Client: Here are the two sequences. The target is a DUF5666 domain-containing protein from Bacteria: MHCRSLQFVCFVVFSLLTSMAQESKAPAVLQPGAEYSGMYNFLRDGEFVQVTVEDHGNVTGFISRFGDSESDRGAFLDHFFKQGKLDGNKLSFTTQVVHGVSFEFRGTVDRGDGKKTGDEAYYVLKGTLTETATDEAKKTSSRTREVALKSFPQDMSPPRP
Client: The binder is a 91-residue minibinder, and this is the starting design: MVTVRINAEDLTAEVELDNGRVFNFDLSQLSLGRPRFLAEEIDPETGERLQVFAVKYRDEDGEPMILVKAIVYDADGEPLAKAQKTVEVED

Folding the sequences together gives this model.
């Protein structure tokens, strides 16, 4: 989702008011923070977090990660968000439990080293990531680490039919 | 319901929805270790949202692999369906 070409299109449309039909593609009406939607690095190469900003500060998505056990060898695990919220640039989410593991992120969406929208690391999820694991004895352990999860480059191509 | 099919020789993927809609993707530009967001499609009648992802990676044996993942969400953002496929590819 991108509002970037809308502003350019709007200037063209304004100068040619009688041809508004050519500029009538659905407006890029983005909810606040929609520009933060995208894929972010997770902890290991090939892993990612999908963040999708919805209406009313709601955030959906999931973490795609490799499993840690021999029974998970060669498999990606999908930890869908149980809850996700965006308030300004403050982002938090928790995930469902998958194979005894869940995650919580609390932090902000910051600008990173990328120079323009769609570049690698234009945004960074900076904050704390807490991993909670429950073993077979039903003992719960948690590990918290500071993270800076960089955005992947965005494809600016139109959606395929 | 959603279905994912991959042609490893052509490096293409096909994602089919239960309403018969089919989407095709070129996988030839994937870079190792760098996931890509291939598509988002929203059904204007139901608000259901398809998202398609792809990852080129090396498995534990060092073999180059491609994963394609398709997720369908309902209009409220809850997952309705998921499919994925992994194939071995050439370096």
């Amino acid at each position: 989702m991108h509002c970037r070409s809308l502003q350019f299109v709007c200037f063209v449309v304004f100068s040619l008011l009688t041809s508004m039909a050519q500029e009538s593609k659905a407006p890029a009406v983005l909810q606040p923070g929609a520009e933060y939607s995208g894929m972010y690095n997770f902890l290991r190469d090939g892993e990612f977090v999908q963040v999708t900003v919805e209406d009313h500060g709601n955030v959906t998505g999931f973490i795609s990660r490799f499993g840690d056990s021999e029974s998970d060898r060669g498999a990606f695990l999908d930890h869908f968000f149980k809850q996700g919220k965006l308030d300004g640039n403050k982002l938090s989410f928790t995930t469902q439990v998958v194979h005894g593991v869940s995650f919580e992120f609390r932090g902000t969406v910051d600008r990173g080293d990328g120079k323009k929208t769609g570049d690698e690391a234009y945004y960074v999820l900076k904050g704390t990531l807490t991993e909670t694991a429950t073993d077979e004895a039903k003992k719960t352990s948690s590990r918290t680490r500071e993270v800076a999860l960089k955005s992947f480059p965005q494809d600016m191509s139109p959606p395929r039919p | 319901m959603v279905t994912v099919r991959i042609n490893a020789e052509d490096l293409t993927a096909e994602v089919e929805l239960d309403n018969g809609r089919v989407f095709n993707f070129d996988l030839s530009q994937l870079s190792l270790g760098r996931p890509r967001f291939l598509a988002e499609e929203i059904d204007p009648e139901t608000g259901e949202r398809l998202q398609v992802f792809a990852v080129k990676y090396r498995d534990e044996d060092g073999e180059p692999m491609i994963l394609v993942k398709a997720i369908v969400y309902d209009a409220d953002g809850e997952p309705l369906a998921k499919a994925q496929k992994t194939v071995e590819v050439e370096d």
Client: Which part of the target does it sit on?

Consultant: A face built from strands, rich in greasy side chains. Target Met39, Phe48, Phe62, Phe66, Phe76 and Phe80 form its hydrophobic surface, and target Glu54, Asp78, Glu120 and Arg73 place charges around them. In the starting design, binder Phe53 lies over Met39, Phe48, Gln50 and Phe62, while Tyr57 covers Phe66 and Phe76. Binder Arg34, Arg49 and Lys82 form salt bridges with target Glu120, Glu54 and Asp78. Every structure and every outcome discussed here is computed, not measured, so an experiment could disagree.

Client: Start with strand 4 of the binder. What about proline in place of Glu40?

Consultant: Glu40 has no lasting contact with the target. With proline there, the design is expected to be a weaker binder, so the running best remains the starting design. Pro40 gains only a faint touch on target Pro159, while binder Phe37 loses its contact with Gln50 and Val55 loses Phe48. Proline has no backbone NH to give to a hydrogen bond, so it may disturb the strand and its neighbours.

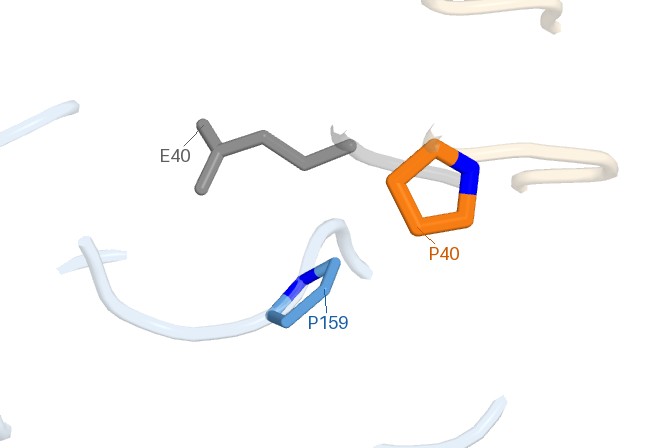
Proline in place of binder Glu40, with the old side chain in gray, the new one in orange and target Pro159 in blue. Dashes in these pictures mark polar contacts in a single prediction; the text counts only contacts that most of the models share.

Client: Next, valine in place of Phe25, on strand 3.

Consultant: Phe25 only grazes target Arg160. The trial is predicted to bind about as well as the running best, which is kept. Val25 no longer reaches the target. Elsewhere, Arg34 gains contact with Pro153, and Lys69 and Gln84 gain hydrogen bonds, but Phe37 loses Gln50 and Val55 loses Phe48. Phe25 probably contributes little, since its own contact is so slight.

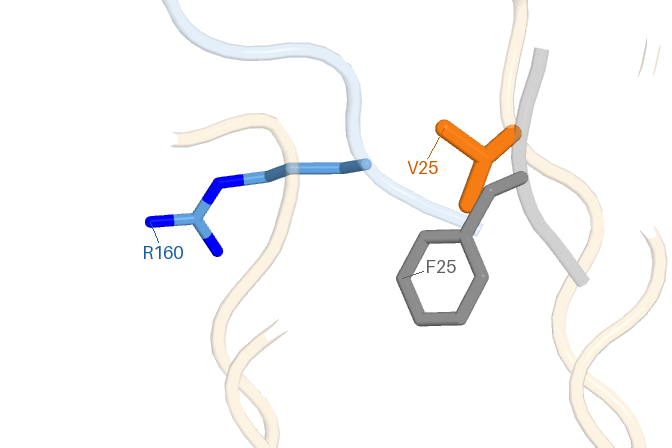
Valine in place of binder Phe25, near target Arg160.

Client: Now a loop position: alanine in place of Gly77.

Consultant: Gly77 makes a light contact with target Thr60. With alanine, the design is expected to be a stronger binder, and it becomes the running best, so Ala77 is carried forward. Ala77 lightly meets both Glu54 and Thr60. The extra methyl group may simply offer a little more surface, though such small contacts hardly account for the gain by themselves.

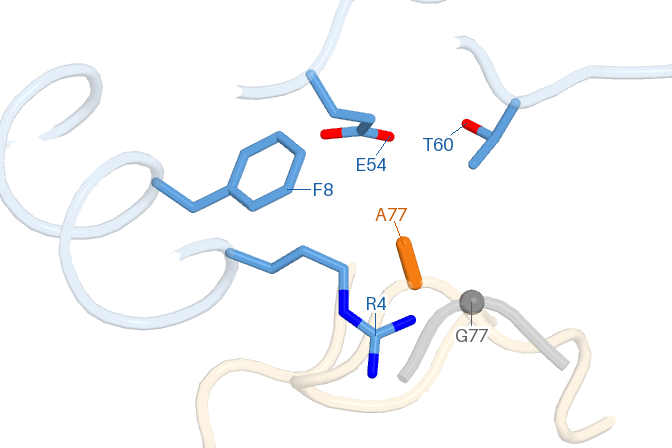
Alanine in place of binder Gly77, with target Arg4, Phe8, Glu54 and Thr60.

Client: With Ala77 in place, what does arginine do in place of Glu41?

Consultant: Glu41, on strand 4, brushes target Pro159. Reversing its charge is predicted to leave binding essentially unchanged, and the running best stays. Arg41 brushes Pro158 instead. Neither charge finds a partner on the target, which probably explains the indifference.

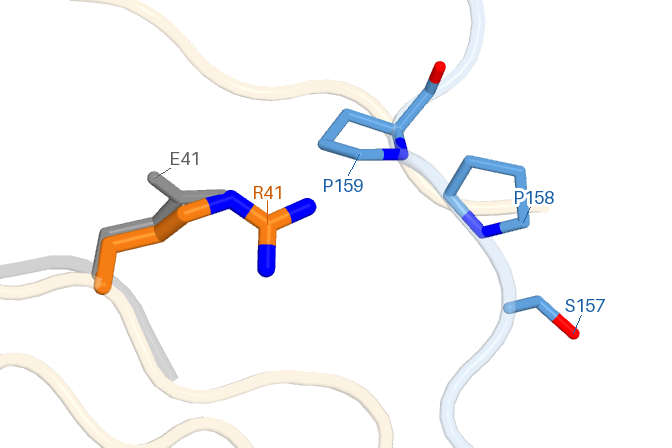
Arginine in place of binder Glu41, with target Ser157, Pro158 and Pro159.

Client: The next trial pairs two loop substitutions: histidine in place of Arg34 and glycine in place of Ala75.

Consultant: Arg34 holds a salt bridge with target Glu120, whereas Ala75 has no lasting contact. Together, the two changes are expected to make a much weaker binder, and neither is kept. His34 loses the salt bridge and is left with a slight touch on Phe152; Gly75 still meets nothing. The lost charge pairing is the likelier cause, but the trial does not separate the two substitutions.

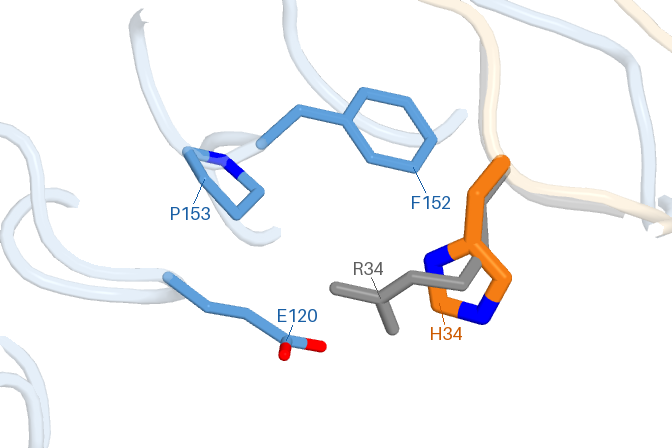
Histidine in place of binder Arg34, with target Glu120, Phe152 and Pro153.

Client: What about threonine in place of Leu38?

Consultant: Leu38, on strand 4, lies lightly against target Met156 and Ser157. The threonine version is expected to be a weaker binder, so Leu38 stays in the running best. Thr38 does gain contacts: its side chain hydrogen-bonds to the backbone of Met156 and rests against that residue. But the whole pose shifts. Asn24, Phe25 and Arg36 pick up contacts with Pro159 or Met156, while Arg36 loses its salt bridge with Asp155 and Lys82 loses Phe80. The new local contacts may not repay what the shift costs.

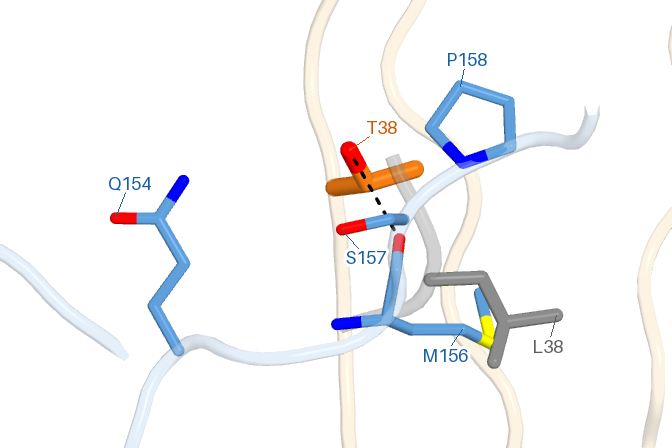
Threonine in place of binder Leu38, with target Gln154, Met156, Ser157 and Pro158.

Client: Then another pair: threonine in place of Asp26 and aspartate in place of Ala75.

Consultant: Neither original residue has a lasting contact with the target. The pair is predicted to make no real difference, and the running best is unchanged. Thr26 and Asp75 remain without contacts too, which fits positions that lie outside the working interface.

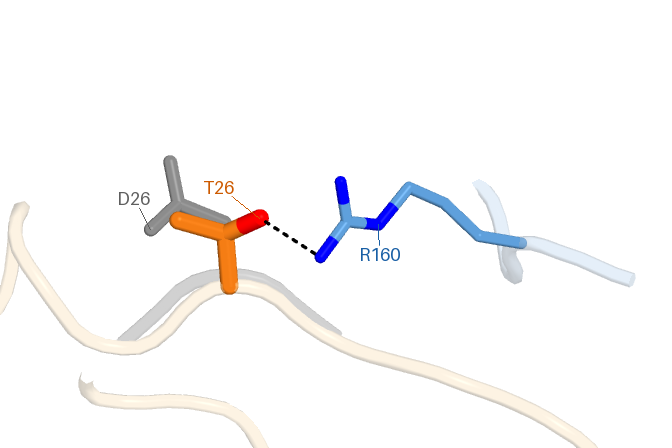
Threonine in place of binder Asp26, with target Arg160.

Client: Now the strand 5 aromatic: glutamate in place of Phe53, together with lysine in place of Ala75.

Consultant: Phe53 covers target Met39, Phe48, Gln50 and Phe62; Ala75 touches nothing. This trial is expected to be a much weaker binder, and the running best keeps both original residues. Glu53 holds on to Met39 alone, and Lys75 finds no contact. The pose shifts as well, costing the salt bridge between Arg49 and Glu54, Val55's contact with Phe48 and Lys82's with Phe80. A negative charge is probably a poor match for this greasy patch, though lysine at 75 came along with it.

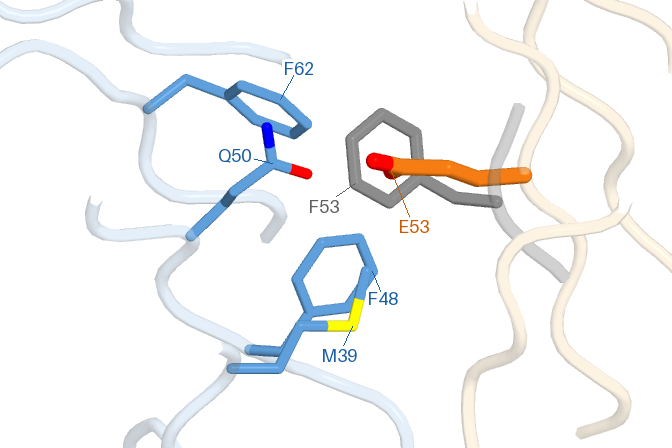
Glutamate in place of binder Phe53, with target Met39, Phe48, Gln50 and Phe62.

Client: Next, glutamine in place of Tyr73 with arginine in place of Lys82.

Consultant: Tyr73, on strand 6, lightly touches target Gly61, Phe62 and Phe80. Lys82, on strand 7, pairs with Asp78 and lies against Phe80. With both replaced, the design is expected to be a weaker binder, and neither change is carried forward. Gln73 keeps only a slight touch on Phe80. Arg82 keeps the salt bridge but loses Phe80. Ala77 gains contact with Thr60, while Val55 loses Phe48 and Lys69 loses Phe62. Reduced contact with the target's aromatics may be the cost, but the two substitutions cannot be told apart.

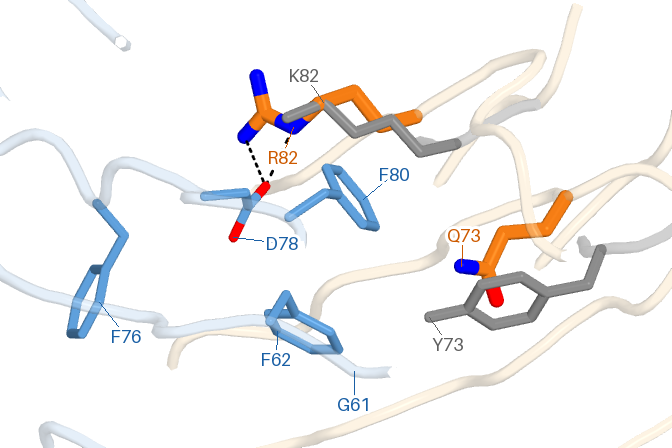
Glutamine in place of binder Tyr73 and arginine in place of Lys82, with target Gly61, Phe62, Phe76, Asp78 and Phe80.

Client: And asparagine in place of Gly33 with methionine in place of Phe37?

Consultant: Gly33, in a loop, shares a backbone-to-backbone hydrogen bond with target Gly46. Phe37, on strand 4, rests on Met39 and Met156. This pair is expected to be a stronger binder, so Asn33 and Met37 join Ala77 in the running best. Asn33 now lies against Asp45, and Met37 lightly touches Met39 and Gln50; Val55 loses Phe48. On paper the contacts look no richer, so they do not explain the gain, nor do they show which substitution brings it.

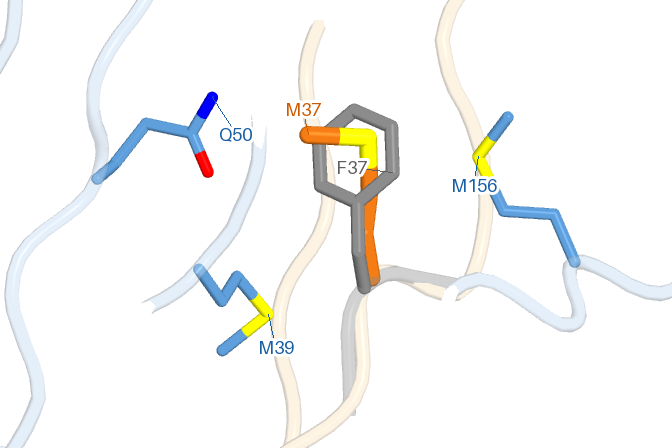
Methionine in place of binder Phe37, with target Met39, Gln50 and Met156.

Client: On that new background, consider aspartate in place of Gln29.

Consultant: Gln29 is a loop residue with no lasting contact. The substitution is predicted to be neutral, and the running best stands. Asp29 has no contact either, so the added charge seems to fall where the target does not notice it.

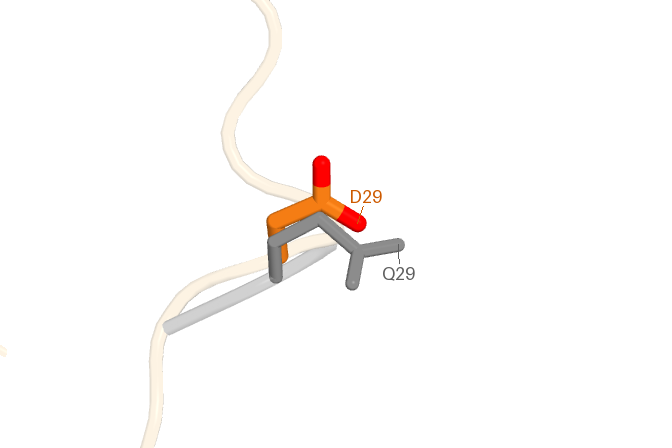
Aspartate in place of binder Gln29, with no target residue close enough to be drawn.

Client: What if glutamine stands in place of Arg36?

Consultant: In the running best, Arg36 only skims target Met39. Binding is predicted to stay about the same, and Arg36 is retained. Gln36 lightly touches Met39, Asp155 and Met156. A positive charge is apparently not essential here.

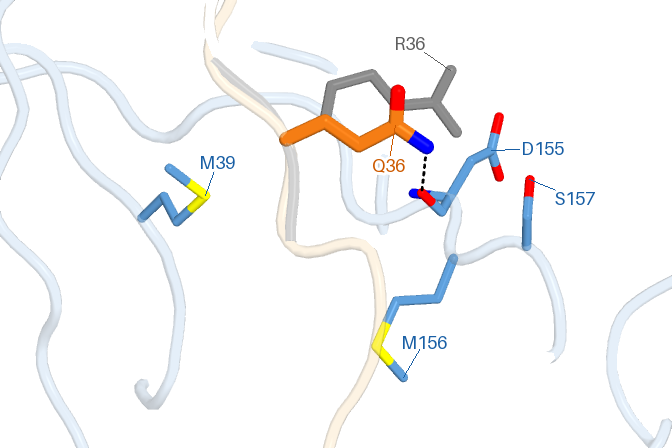
Glutamine in place of binder Arg36, with target Met39, Asp155, Met156 and Ser157.

Client: Now strand 5 again: glutamine in place of Val55.

Consultant: Val55 sits against target Gly46. The predictions see no meaningful change, so valine stays. Gln55's side chain hydrogen-bonds to the backbone of Gly46 and reaches Phe76, while Tyr57 loses its contact with Phe66. Gains and losses may roughly cancel.

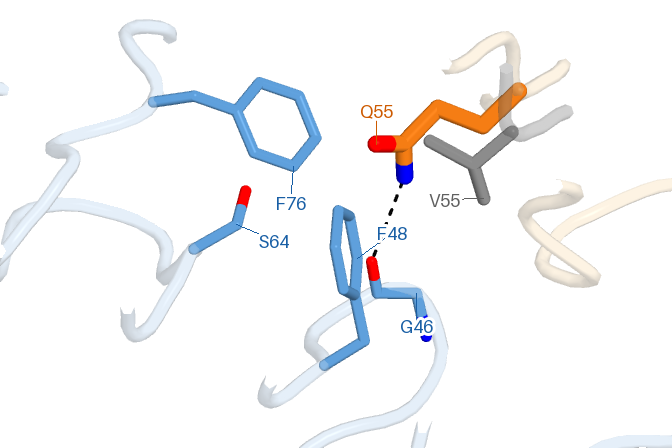
Glutamine in place of binder Val55, with target Gly46, Phe48, Ser64 and Phe76.

Client: Next, glycine in place of Met37 together with leucine in place of Ile71.

Consultant: Met37 lightly touches target Met39 and Gln50; Ile71, on strand 6, packs against Phe62 and Phe80. The double change is expected to be a weaker binder, and the running best keeps Met37 and Ile71. Gly37 has slight contact with Met39 and Met156, Leu71 still covers both phenylalanines, and Ala77 loses Glu54. The missing side chain at 37 is a plausible cause, since Leu71 keeps its contacts, but the trial does not prove it.

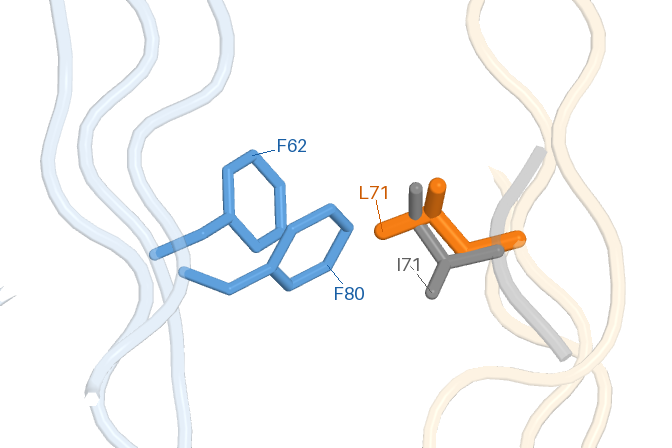
Leucine in place of binder Ile71, with target Phe62 and Phe80.

Client: What about lysine in place of both Arg34 and Arg36?

Consultant: Arg34 pairs with target Glu120, and Arg36 grazes Met39. The double substitution is predicted to bind about equally well, and the arginines stay. Lys34 preserves the salt bridge with Glu120, and Lys36 forms one with Asp155. Keeping the positive charge at 34 probably matters more than which residue carries it.

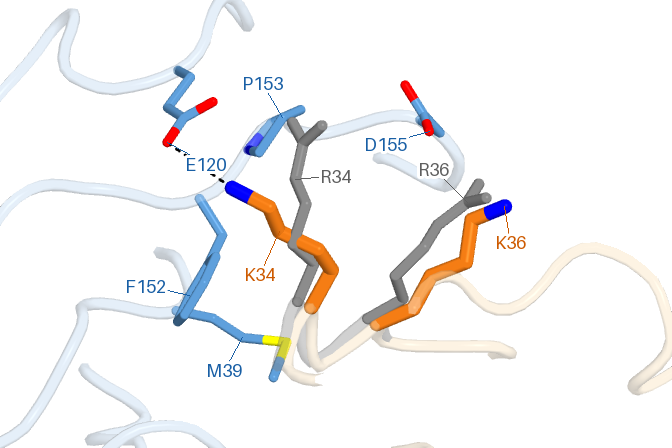
Lysine in place of binder Arg34 and Arg36, with target Met39, Glu120, Phe152, Pro153 and Asp155.

Client: Then glutamate in place of Ala39, paired with threonine in place of Tyr73.

Consultant: Ala39 has no lasting contact, and Tyr73 lightly meets target Gly61, Phe62 and Phe80. The pair is expected to be a weaker binder, so neither is adopted. Glu39 finds no contact, and Thr73 touches only Phe80. Asn33 gains a hydrogen bond to Asp45 and Ala77 gains Thr60, but Ala77 loses Glu54 and Lys82 loses Phe80. Threonine's smaller, non-aromatic side chain may serve this spot less well, although Glu39 cannot be excluded as a cause.

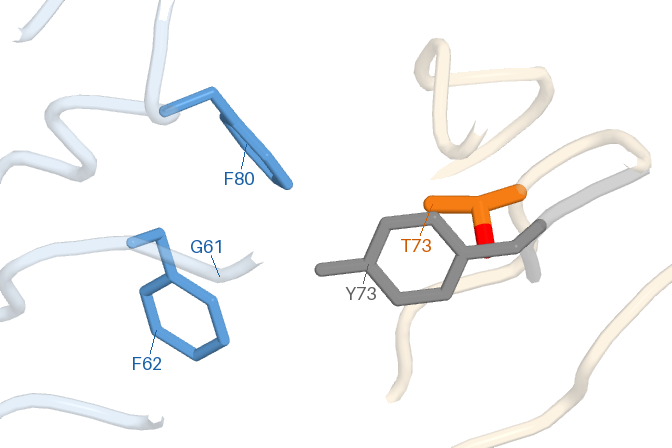
Threonine in place of binder Tyr73, with target Gly61, Phe62 and Phe80.

Client: And alanine in place of Val55 with lysine in place of Tyr73?

Consultant: Val55 rests on target Gly46, and Tyr73 has the same light contacts as before. Together these substitutions are expected to make a much weaker binder, and the running best is untouched. Ala55 loses its contact, while Lys73 lightly touches Gln50, Thr60 and Gly61 but neither phenylalanine. Lost hydrophobic contact at both positions is a reasonable inference, with the shares unknown.

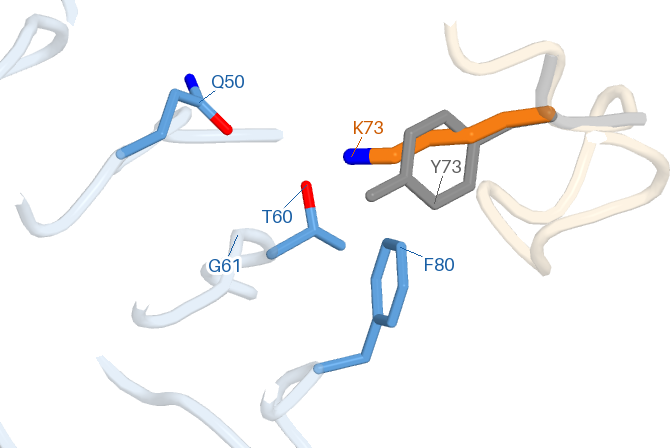
Lysine in place of binder Tyr73, the old binder laid onto the new pose, with target Gln50, Thr60, Gly61 and Phe80.

Client: Which design stands at the end, and how does it compare with the start?

Consultant: The last running best, carrying Asn33, Met37 and Ala77, is expected to be a much stronger binder than the starting design: MVTVRINAEDLTAEVELDNGRVFNFDLSQLSLNRPRMLAEEIDPETGERLQVFAVKYRDEDGEPMILVKAIVYDADAEPLAKAQKTVEVED

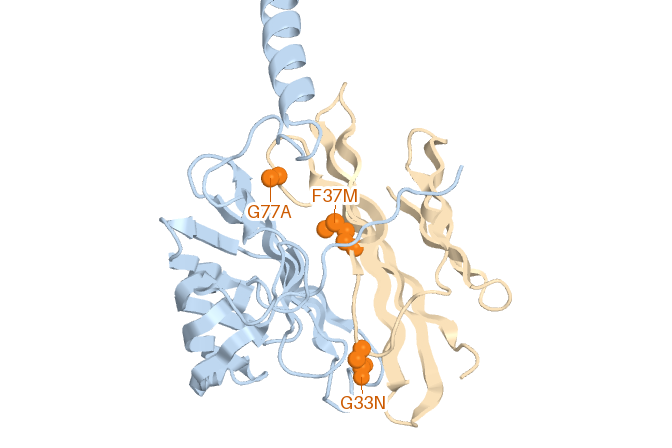
The whole final complex, with the target in pale blue, the binder in pale orange and the side chains that differ from the start as orange spheres.

Client: So what does this target want from a binder?

Consultant: The predictions favor a greasy centre ringed by matched charges. At 53, they favor an aromatic over target Met39, Phe48 and Phe62; the one trial with a charge there fares much worse, albeit alongside a second change. At 73, keep tyrosine: glutamine, threonine and lysine all come out weaker, each time with a partner substitution. Position 55 tolerates valine or glutamine, both of which hold Gly46; alanine loses that contact in a poor pairing.

At 34, a positive charge facing Glu120 is favored. Lysine serves as well as arginine, while histidine appears in a much weaker pair. Lys82 faces Asp78 and Phe80, and arginine there is tried only beside a change at Tyr73, so its own effect is open. Arg49 with Glu54, Lys69 with Asp78, and Glu60 with Arg73 are further modelled charge pairs, but no trial changes those binder residues. The same goes for Tyr57 and Leu67 against Phe76.

Among the smaller adjustments, alanine at 77 is favored on its own evidence, while Asn33 and Met37 are supported only as a pair. Leucine at 38 is preferred to threonine. Avoid proline at 40, and be wary of glycine at 37. Positions 25, 29, 36 and 41 tolerate the changes tried, so they offer freedom rather than obvious gains.